Biochemist: The target is a DUF1508 domain-containing protein from Burkholderiales: MIVRFNIDPFEDGQFEYRVTHEGEDLFADAGLSGIEECIAAATDGLGRDAVAAEVAYKGIVSGTYALASLALVSAQIAEHALQTTTAIEEVSHTRDADS

The starting antibody Fv, numbered sequentially along each chain, is: VH: QVQLVQSGAEVKKPGSSVKVSCKASGGNFRSSTIGWVRQAPGQGLEWVGSVLPILSTTNYARKFQGRVTITADKSSNIAYMELTSLRFEDTAVYYCAREKLVTVRTGGRYIGEVMDVWGQGTTVTVSS VL: QSALTQPPSASGSPGQSVTISCTGTYNGGRRLNPVSWYQQHAGKVPKLMIFEVNKRPSGVPDRFSGSKSGNTASLTVSGLQAEDEADYYCSSGGNPHTPIVFGGGTKLTVL

A model of the two together, with the target as the first chain:
């Protein structure tokens, strides 16, 4: 089974996550210090029936990762999520400026 | 409409084990966290633990870690709580309840779980 | 781990208002503090009355209200009626790494 980690900014430079499957919220937490901490906490909350997670930051999907990758390379996954969202937002900002 | 129906009363000896069932009907059992709460005679509510069936994720109160096992059978929509090495102070009514995620307000989120649907309770009596 | 403290009892006459307090550790930095309130009549199952500090589930009368100030949540029952006589529990927590915690309960007596 593949779940989705939905990571979003929270108050005062903190972050929140929601783990979802087929549009339903399974579990969540808030007040985390960064995207990597959200990935780590969400991964630690997974049971043995999950095999992978799709990672989304601010609604933008950056990849789908096996459970082992979520545990071992969470920092790289977090950086990629941030870079992917930043790049998409830059494209959107450029389009708004051209209109 | 979600309903939770529990197994019948049990009388157990000290040192034995009990396994209480909680059958869900209605709603989406697979995605719903099922929690367990007990209440000793004349006492308050005490959270025991929970299971999220779709992930097989469990969470146990520290007091019960090592003695409790909570499981779910997704094919039958039944959650189970097993408590081992029973003591006289484990005599209580054991409830299952659906734990639902709650969030608040535009611009910020408060995250926690509430028990919005409860089973009828199962009386477990530990006596010699 | 957080602890929630309630008075063991409260009372009021019909038509009056009664407030039940729930005091716990709500330390800053995280939003850890959705507080819920449960009603339990003698011999009955608990019923959710208030969630997210001040919200009522469908079917709960608006004379039940909740509030929070600092580390204290409050349940207020206005227009007190005989059927409000019950035990009341506050609760907080409930995520993968935070157990749900109940207060010790308050027995509300209608005089």
């Amino acid at each position: 089974m593949i779940v989705r980690f939905n990571i979003d900014p929270f108050e005062d430079g903190q972050f929140e996550y929601r783990v979802t499957h087929e549009g339903e919220d399974l579990f969540a937490d808030a007040g985390l210090s960064g995207i990597e901490e959200c990935i780590a906490a969400a991964t630690d909350g997974l049971g043995r029936d999950a095999v992978a997670a799709e990672v989304a930051y601010k609604g933008i999907v950056s990849g789908t990762y096996a459970l082992a990758s979520l545990a071992l390379v969470s920092a790289q996954i977090a950086e990629h999520a941030l870079q992917t969202t930043t790049a998409i937002e830059e494209v959107s900002h450029t389009r708004d400026a051209d209109s | 409409q979600v309903q939770l129906v529990q197994s019948g009363a049990e009388v157990k000896k000290p040192g034995s084990s009990v396994k209480v069932s909680c059958k869900a009907s209605g709603g989406n059992f697979r995605s719903s966290t099922i929690g367990w709460v007990r209440q000793a005679p004349g006492q308050g509510l005490e959270w025991v633990g929970s299971v999220l069936p779709i992930l097989s994720t469990t969470n146990y109160a520290r007091k019960f870690q090592g003695r409790v096992t909570i499981t779910a059978d997704k094919s039958s929509n039944i959650a189970y709580m097993e408590l081992t090495s029973l003591r006289f102070e484990d005599t209580a009514v054991y409830y299952c309840a659906r734990e639902k995620l709650v969030t608040v307000r535009t611009g910020g989120r408060y995250i926690g779980e509430v028990m919005d649907v409860w089973g009828q309770g199962t009386t477990v009596t530990v006596s010699s | 781990q957080s602890a929630l403290t309630q008075p063991p009892s409260a009372s009021g006459s019909p038509g009056q208002s009664v407030t039940i307090s729930c005091t716990g550790t709500y330390n800053g930095g995280r939003r850890l503090n959705p507080v819920s309130w449960y009603q339990q009549h003698a011999g009955k199952v608990p019923k959710l009355m208030i969630f997210e500090v001040n919200k009522r589930p469908s079917g709960v009368p608006d004379r039940f209200s909740g509030s929070k100030s600092g580390n204290t949540a409050s349940l207020t029952v206005s227009g007190l009626q005989a059927e409000d006589e019950a035990d009341y529990y506050c609760s907080s927590g409930g995520n993968p790494h935070t157990p749900i915690v109940f207060g010790g309960g308050t027995k509300l007596t209608v005089l």

Structural biologist: All structures and outcomes here come from computation rather than measurement, so real binding may differ.

Biochemist: If we replace S with G at position 31 of VH, is binding predicted to suffer?

Structural biologist: No, it should hold steady. This CDR-H1 serine only grazes target E24, D25 and L26, and glycine still brushes L26, so there seems little to lose. The starting design remains the incumbent.

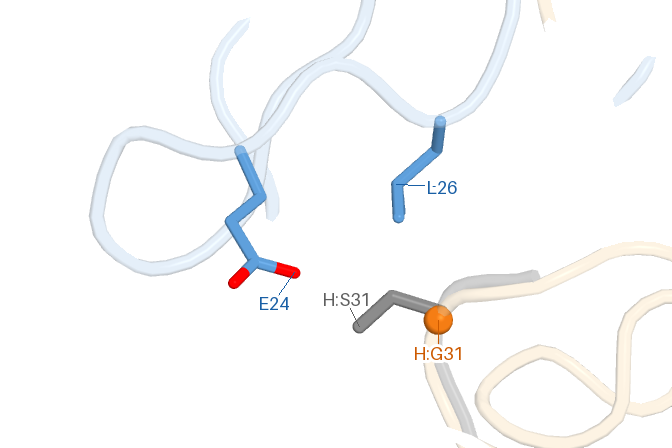
S to G at VH position 31 beside target E24 and L26, with the old side chain gray, the new one orange and target residues blue. Dashes in these pictures mark polar contacts in a single prediction; a bond that most other predictions lack is treated as absent in the text.

Biochemist: Does I to K at position 54 of VH weaken or strengthen the modelled association?

Structural biologist: Neither. In CDR-H2, isoleucine rests against target M1, H21 and L26. Lysine keeps those contacts, adding a hydrogen bond to H21 and a salt bridge with E24. The cost of stripping water from its charge may cancel that gain. Isoleucine stays.

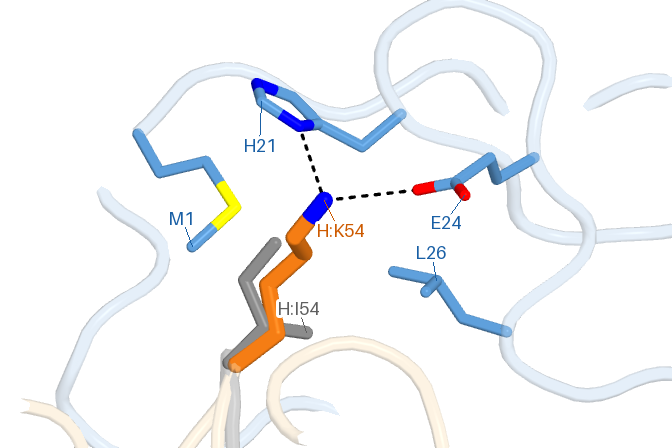
I to K at VH position 54, with target M1, H21, E24 and L26.

Biochemist: Which way does predicted binding move with G to S at position 29 of VL?

Structural biologist: It stays flat. Neither residue makes lasting contact with the target from this spot in CDR-L1, and we keep glycine.

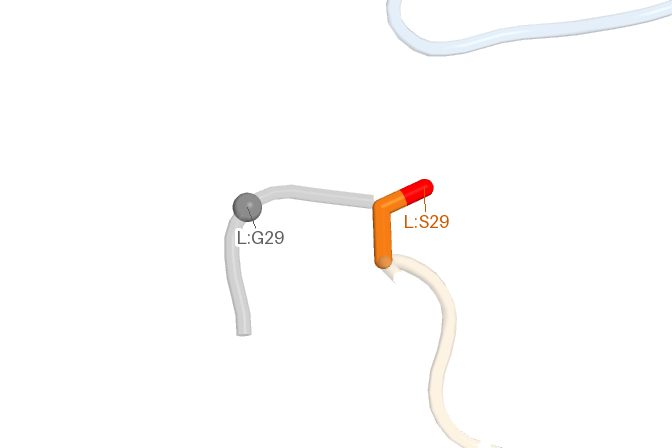
G to S at VL position 29, with the old binder overlaid on the new pose and no target residue close enough to draw.

Biochemist: Does S to T at position 31 of VH enhance expected affinity over the incumbent?

Structural biologist: No, it is comparable. Threonine turns serine's glancing contact into a hydrogen bond with target E24 and packing against E24 and L26. With glycine also neutral, the position looks tolerant. Serine stays.

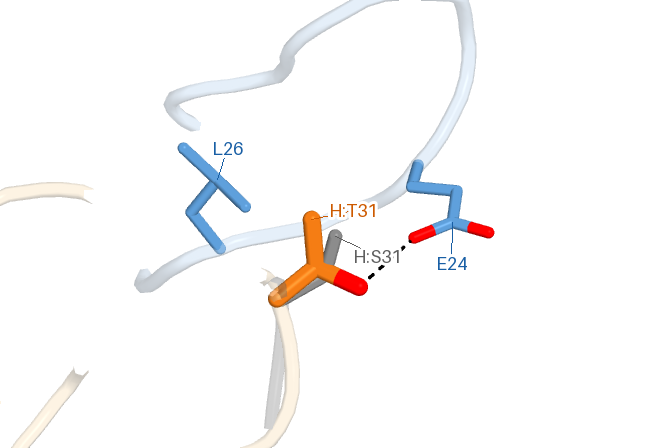
S to T at VH position 31, with target E24 and L26.

Biochemist: Would L to Y at position 32 of VL hurt binding in the model?

Structural biologist: No, predicted binding improves. Leucine in CDR-L1 has no stable contact with the target, whereas tyrosine reaches F10 and A30. VH L101 also gains contact with target A28. An aromatic ring suits such nonpolar neighbours, though that alone does not establish the cause. This candidate becomes the incumbent.

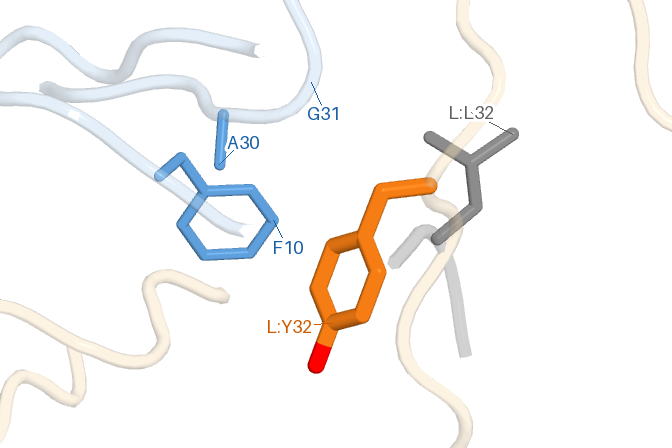
L to Y at VL position 32, with target F10, A30 and G31.

Biochemist: Does R to I at position 30 of VL loosen or tighten the predicted association?

Structural biologist: It loosens it. The CDR-L1 arginine forms a salt bridge with target D29, while isoleucine makes no lasting contact. VH R105 gains a salt bridge with target E16, but VH L101 loses target A28 and VL H97 loses target D44. Removing a positive charge beside an acidic surface is a plausible cause, and arginine stays.

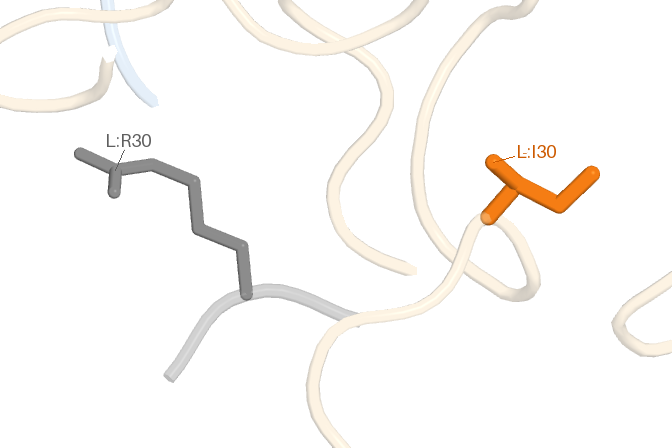
R to I at VL position 30, with the old binder overlaid on the new pose and no target residue near enough to show.

Biochemist: Where does computed binding go with H to R at position 97 of VL?

Structural biologist: It stays level. The CDR-L3 histidine hydrogen-bonds to the backbone of target A41 and lies against D44, whereas arginine merely skims D29. Meanwhile VH T57 gains hydrogen bonds to the target backbone at G45 and G47, which may compensate. We keep histidine.

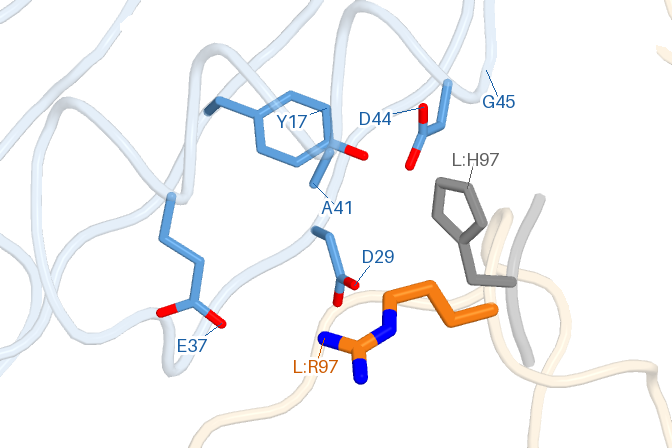
H to R at VL position 97, with target Y17, D29, E37, A41, D44 and G45.

Biochemist: Does Y to K at position 32 of VL give higher predicted affinity than the incumbent?

Structural biologist: No, about the same. Lysine gives up tyrosine's contacts with target F10 and A30. Elsewhere, VH S31 hydrogen-bonds to target E24, and VH L55 gains a backbone hydrogen bond with target R48 and contact with A50. Either these compensate, or replacing leucine matters more than having a ring. Tyrosine stays.

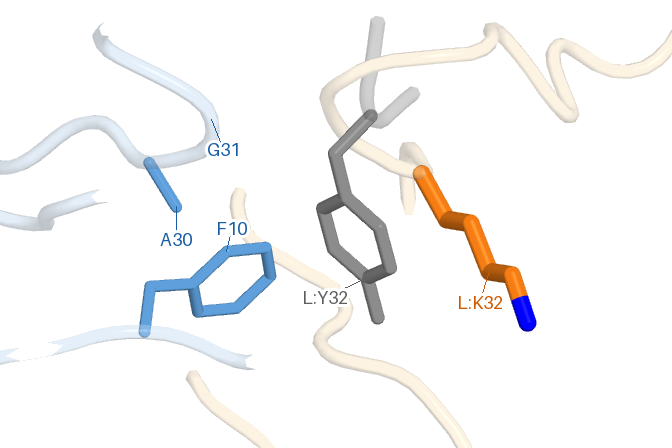
Y to K at VL position 32, with target F10, A30 and G31.

Biochemist: With L to S at position 101 of VH, is binding expected to suffer?

Structural biologist: Yes, it is. This CDR-H3 leucine lies across D25, F27 and A28 of a target strand, and serine only grazes F27. It is probably too small and polar to cover that surface, so leucine stays.

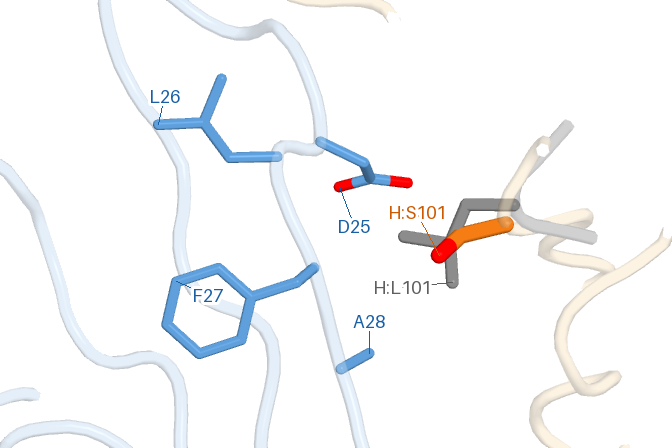
L to S at VH position 101, with target D25, L26, F27 and A28.

Biochemist: Does T to D at position 57 of VH weaken or strengthen the computed association?

Structural biologist: It weakens it. The CDR-H2 threonine lightly touches target G45, L46 and G47, and aspartate skims just the glycines. A carboxylate cannot donate hydrogen bonds to backbone carbonyls as threonine can, and may be unwelcome on this acidic target. VH L101 also loses target A28, and new contacts, including a salt bridge from VL R30 to target E37, do not make up the deficit. Threonine stays.

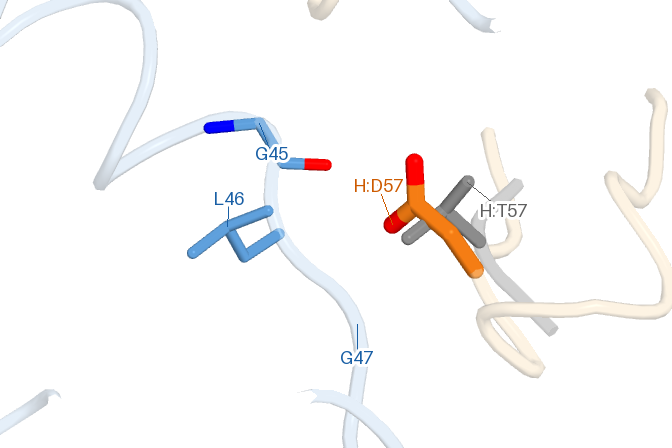
T to D at VH position 57, with target G45, L46 and G47.

Biochemist: Which way does predicted binding move with both E to H at position 99 and R to G at position 109 of VH?

Structural biologist: Upward. Both lie in CDR-H3. Position 99 has no lasting target contact with either residue. Arginine at 109 only brushes target F10 and E16, while glycine hydrogen-bonds to E16 through its backbone. Glycine may let the loop settle closer, and losing glutamate may ease charge repulsion, but neither replacement can be credited alone. Both enter the new incumbent.

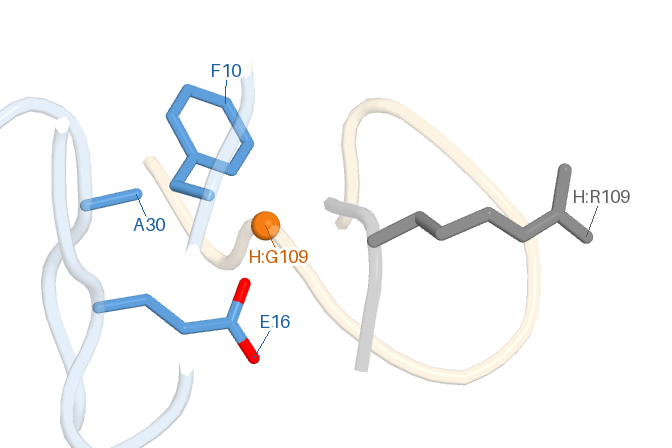
R to G at VH position 109, with target F10, E16 and A30.

Biochemist: Does V to A at position 35 of VL show enhanced affinity in the model?

Structural biologist: Yes, predicted affinity is enhanced. Neither residue at this CDR-L1 position holds a contact with the target, so the contacts offer no explanation. An indirect effect on loop shape is possible. This candidate is now the incumbent.

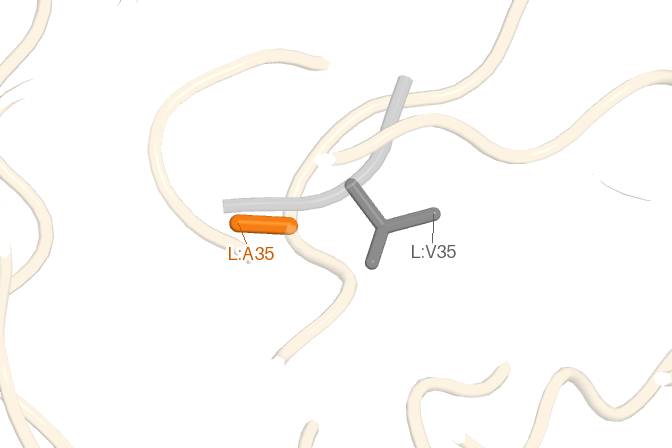
V to A at VL position 35, with no target residue close enough to draw.

Biochemist: If we make P to I at position 96 of VL, would modelled binding suffer?

Structural biologist: Yes, it would. Both residues rest against target F27, and VH T57 even gains hydrogen bonds to the target backbone at G45 and G47. The contacts do not account for the drop; perhaps proline's rigid ring holds CDR-L3 in shape. Proline stays.

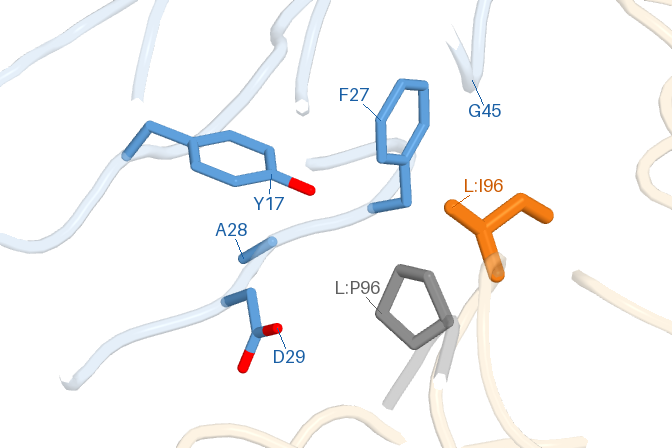
P to I at VL position 96, with target Y17, F27, A28, D29 and G45.

Biochemist: Is T to I at position 106 of VH expected to weaken or strengthen the association?

Structural biologist: Neither. The CDR-H3 threonine has only a slight contact with target E11, and isoleucine has no lasting one. The position seems peripheral, and we keep threonine.

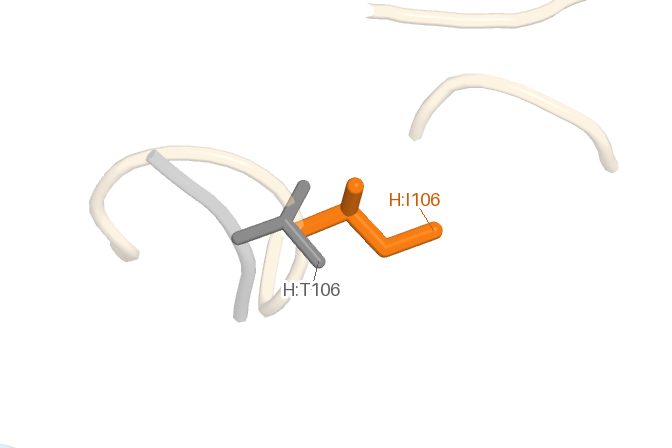
T to I at VH position 106, with no target residue near enough to show.

Biochemist: Where does predicted binding go with H to V at position 97 together with I to W at position 100 of VL?

Structural biologist: Downward. In this incumbent, histidine only skims target D29, while valine lies against D44. Position 100, also in CDR-L3, has no stable target contact either way. VH N28 and S31 gain hydrogen bonds to target E24, but VH L52 loses target L26, and VH T103 loses target F10 and R18. That suggests a shifted fit, which cannot be pinned on either replacement. Neither is kept.

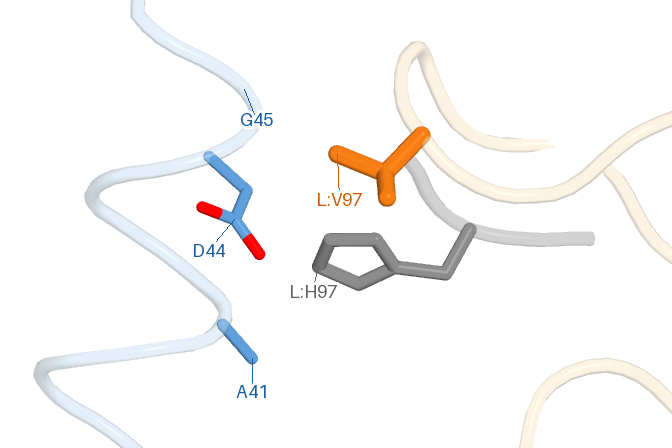
H to V at VL position 97, with target A41, D44 and G45 and the old binder overlaid on the new pose.

Biochemist: Does G to S at position 112 of VH raise expected affinity above the incumbent's?

Structural biologist: No, it lowers it. Neither residue engages the target, but neighbouring VH I111 loses its contact with target E16. CDR-H3 may need a backbone shape here that glycine adopts more easily. Glycine stays.

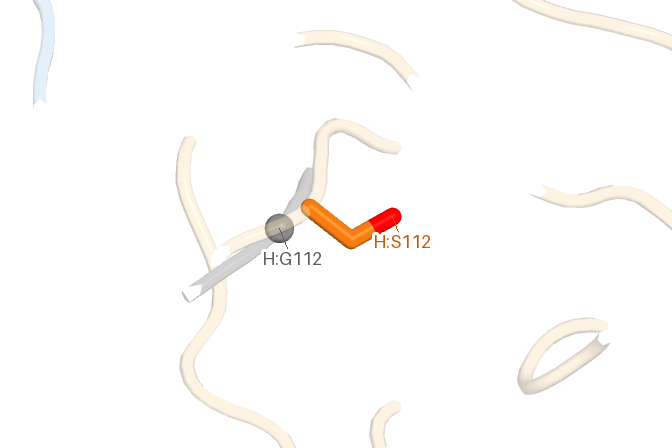
G to S at VH position 112, with no target residue close enough to draw.

Biochemist: Would T to N at position 103 of VH cost binding in the prediction?

Structural biologist: Yes, it would. This CDR-H3 threonine sits against target F10 and hydrogen-bonds to R18, whereas asparagine just brushes F10 and E16. Threonine's methyl and hydroxyl probably suit that mixed site better than an amide does, and it stays.

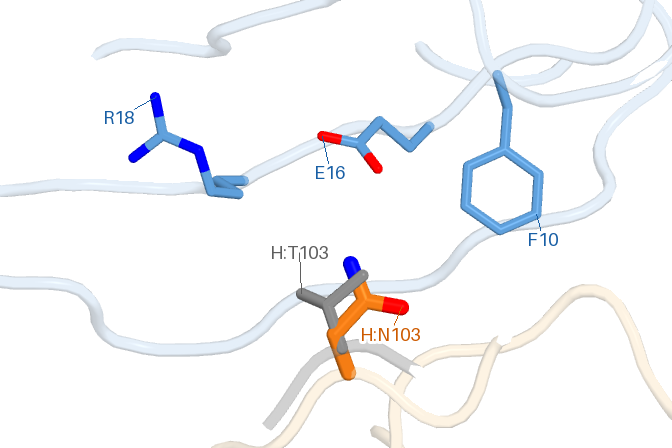
T to N at VH position 103, with target F10, E16 and R18.

Biochemist: Does I to K at position 111 of VH weaken or strengthen the modelled association?

Structural biologist: It weakens it. The CDR-H3 isoleucine nestles against target E16, A28, D29 and A30. Lysine makes no lasting contact despite the nearby acids, and VH T103 loses its hydrogen bond to target R18. The site appears to favor compact nonpolar bulk over a complementary charge. Isoleucine stays.

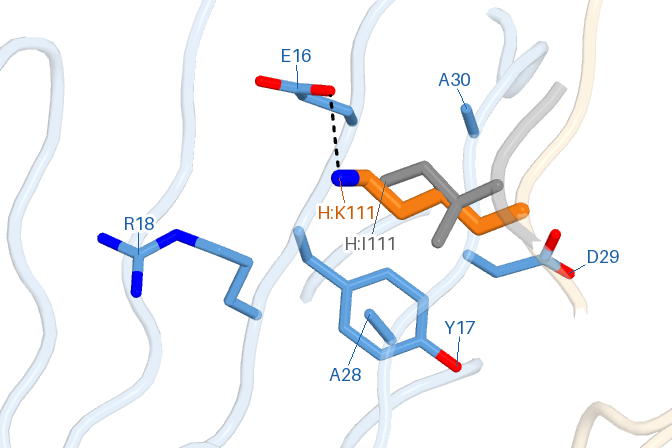
I to K at VH position 111, with target E16, Y17, R18, A28, D29 and A30.

Biochemist: Which design is best overall?

Structural biologist: The one with L to Y at position 32 and V to A at position 35 of VL, plus E to H at position 99 and R to G at position 109 of VH. It is predicted to bind far better than the start, with a confidently modelled interface. Its sequence is: VH: QVQLVQSGAEVKKPGSSVKVSCKASGGNFRSSTIGWVRQAPGQGLEWVGSVLPILSTTNYARKFQGRVTITADKSSNIAYMELTSLRFEDTAVYYCARHKLVTVRTGGGYIGEVMDVWGQGTTVTVSS VL: QSALTQPPSASGSPGQSVTISCTGTYNGGRRYNPASWYQQHAGKVPKLMIFEVNKRPSGVPDRFSGSKSGNTASLTVSGLQAEDEADYYCSSGGNPHTPIVFGGGTKLTVL

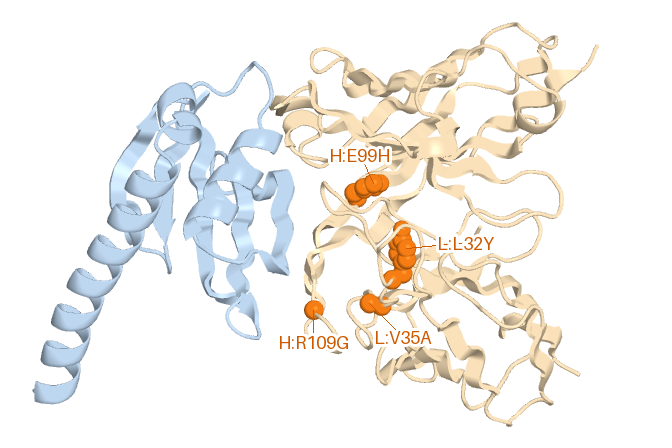
The whole final complex, with the target pale blue, the binder pale orange and side chains that differ from the start as orange spheres.

Biochemist: What does this target want from a binder?

Structural biologist: The predictions favor nonpolar cover along its strand from D25 to A30. VH L52, I54 and L55 gather around target L26, with the latter two reaching M1, though position 54 tolerates lysine. VH L101 and VL P96 meet target F27, and VH I111 covers A28 to A30. Beside target F10 and R18, they favor threonine at VH position 103, offering both packing and a hydrogen bond.

They also favor keeping VH G112 and VL R30, along with the carried replacements, which may act largely through loop shape or charge. They disfavor serine at VH position 101, lysine at VH position 111, aspartate at VH position 57 and isoleucine for the proline at VL position 96. Extra polar contacts with target E24 bring no predicted gain, so preserving the nonpolar core and the loops that present it comes first.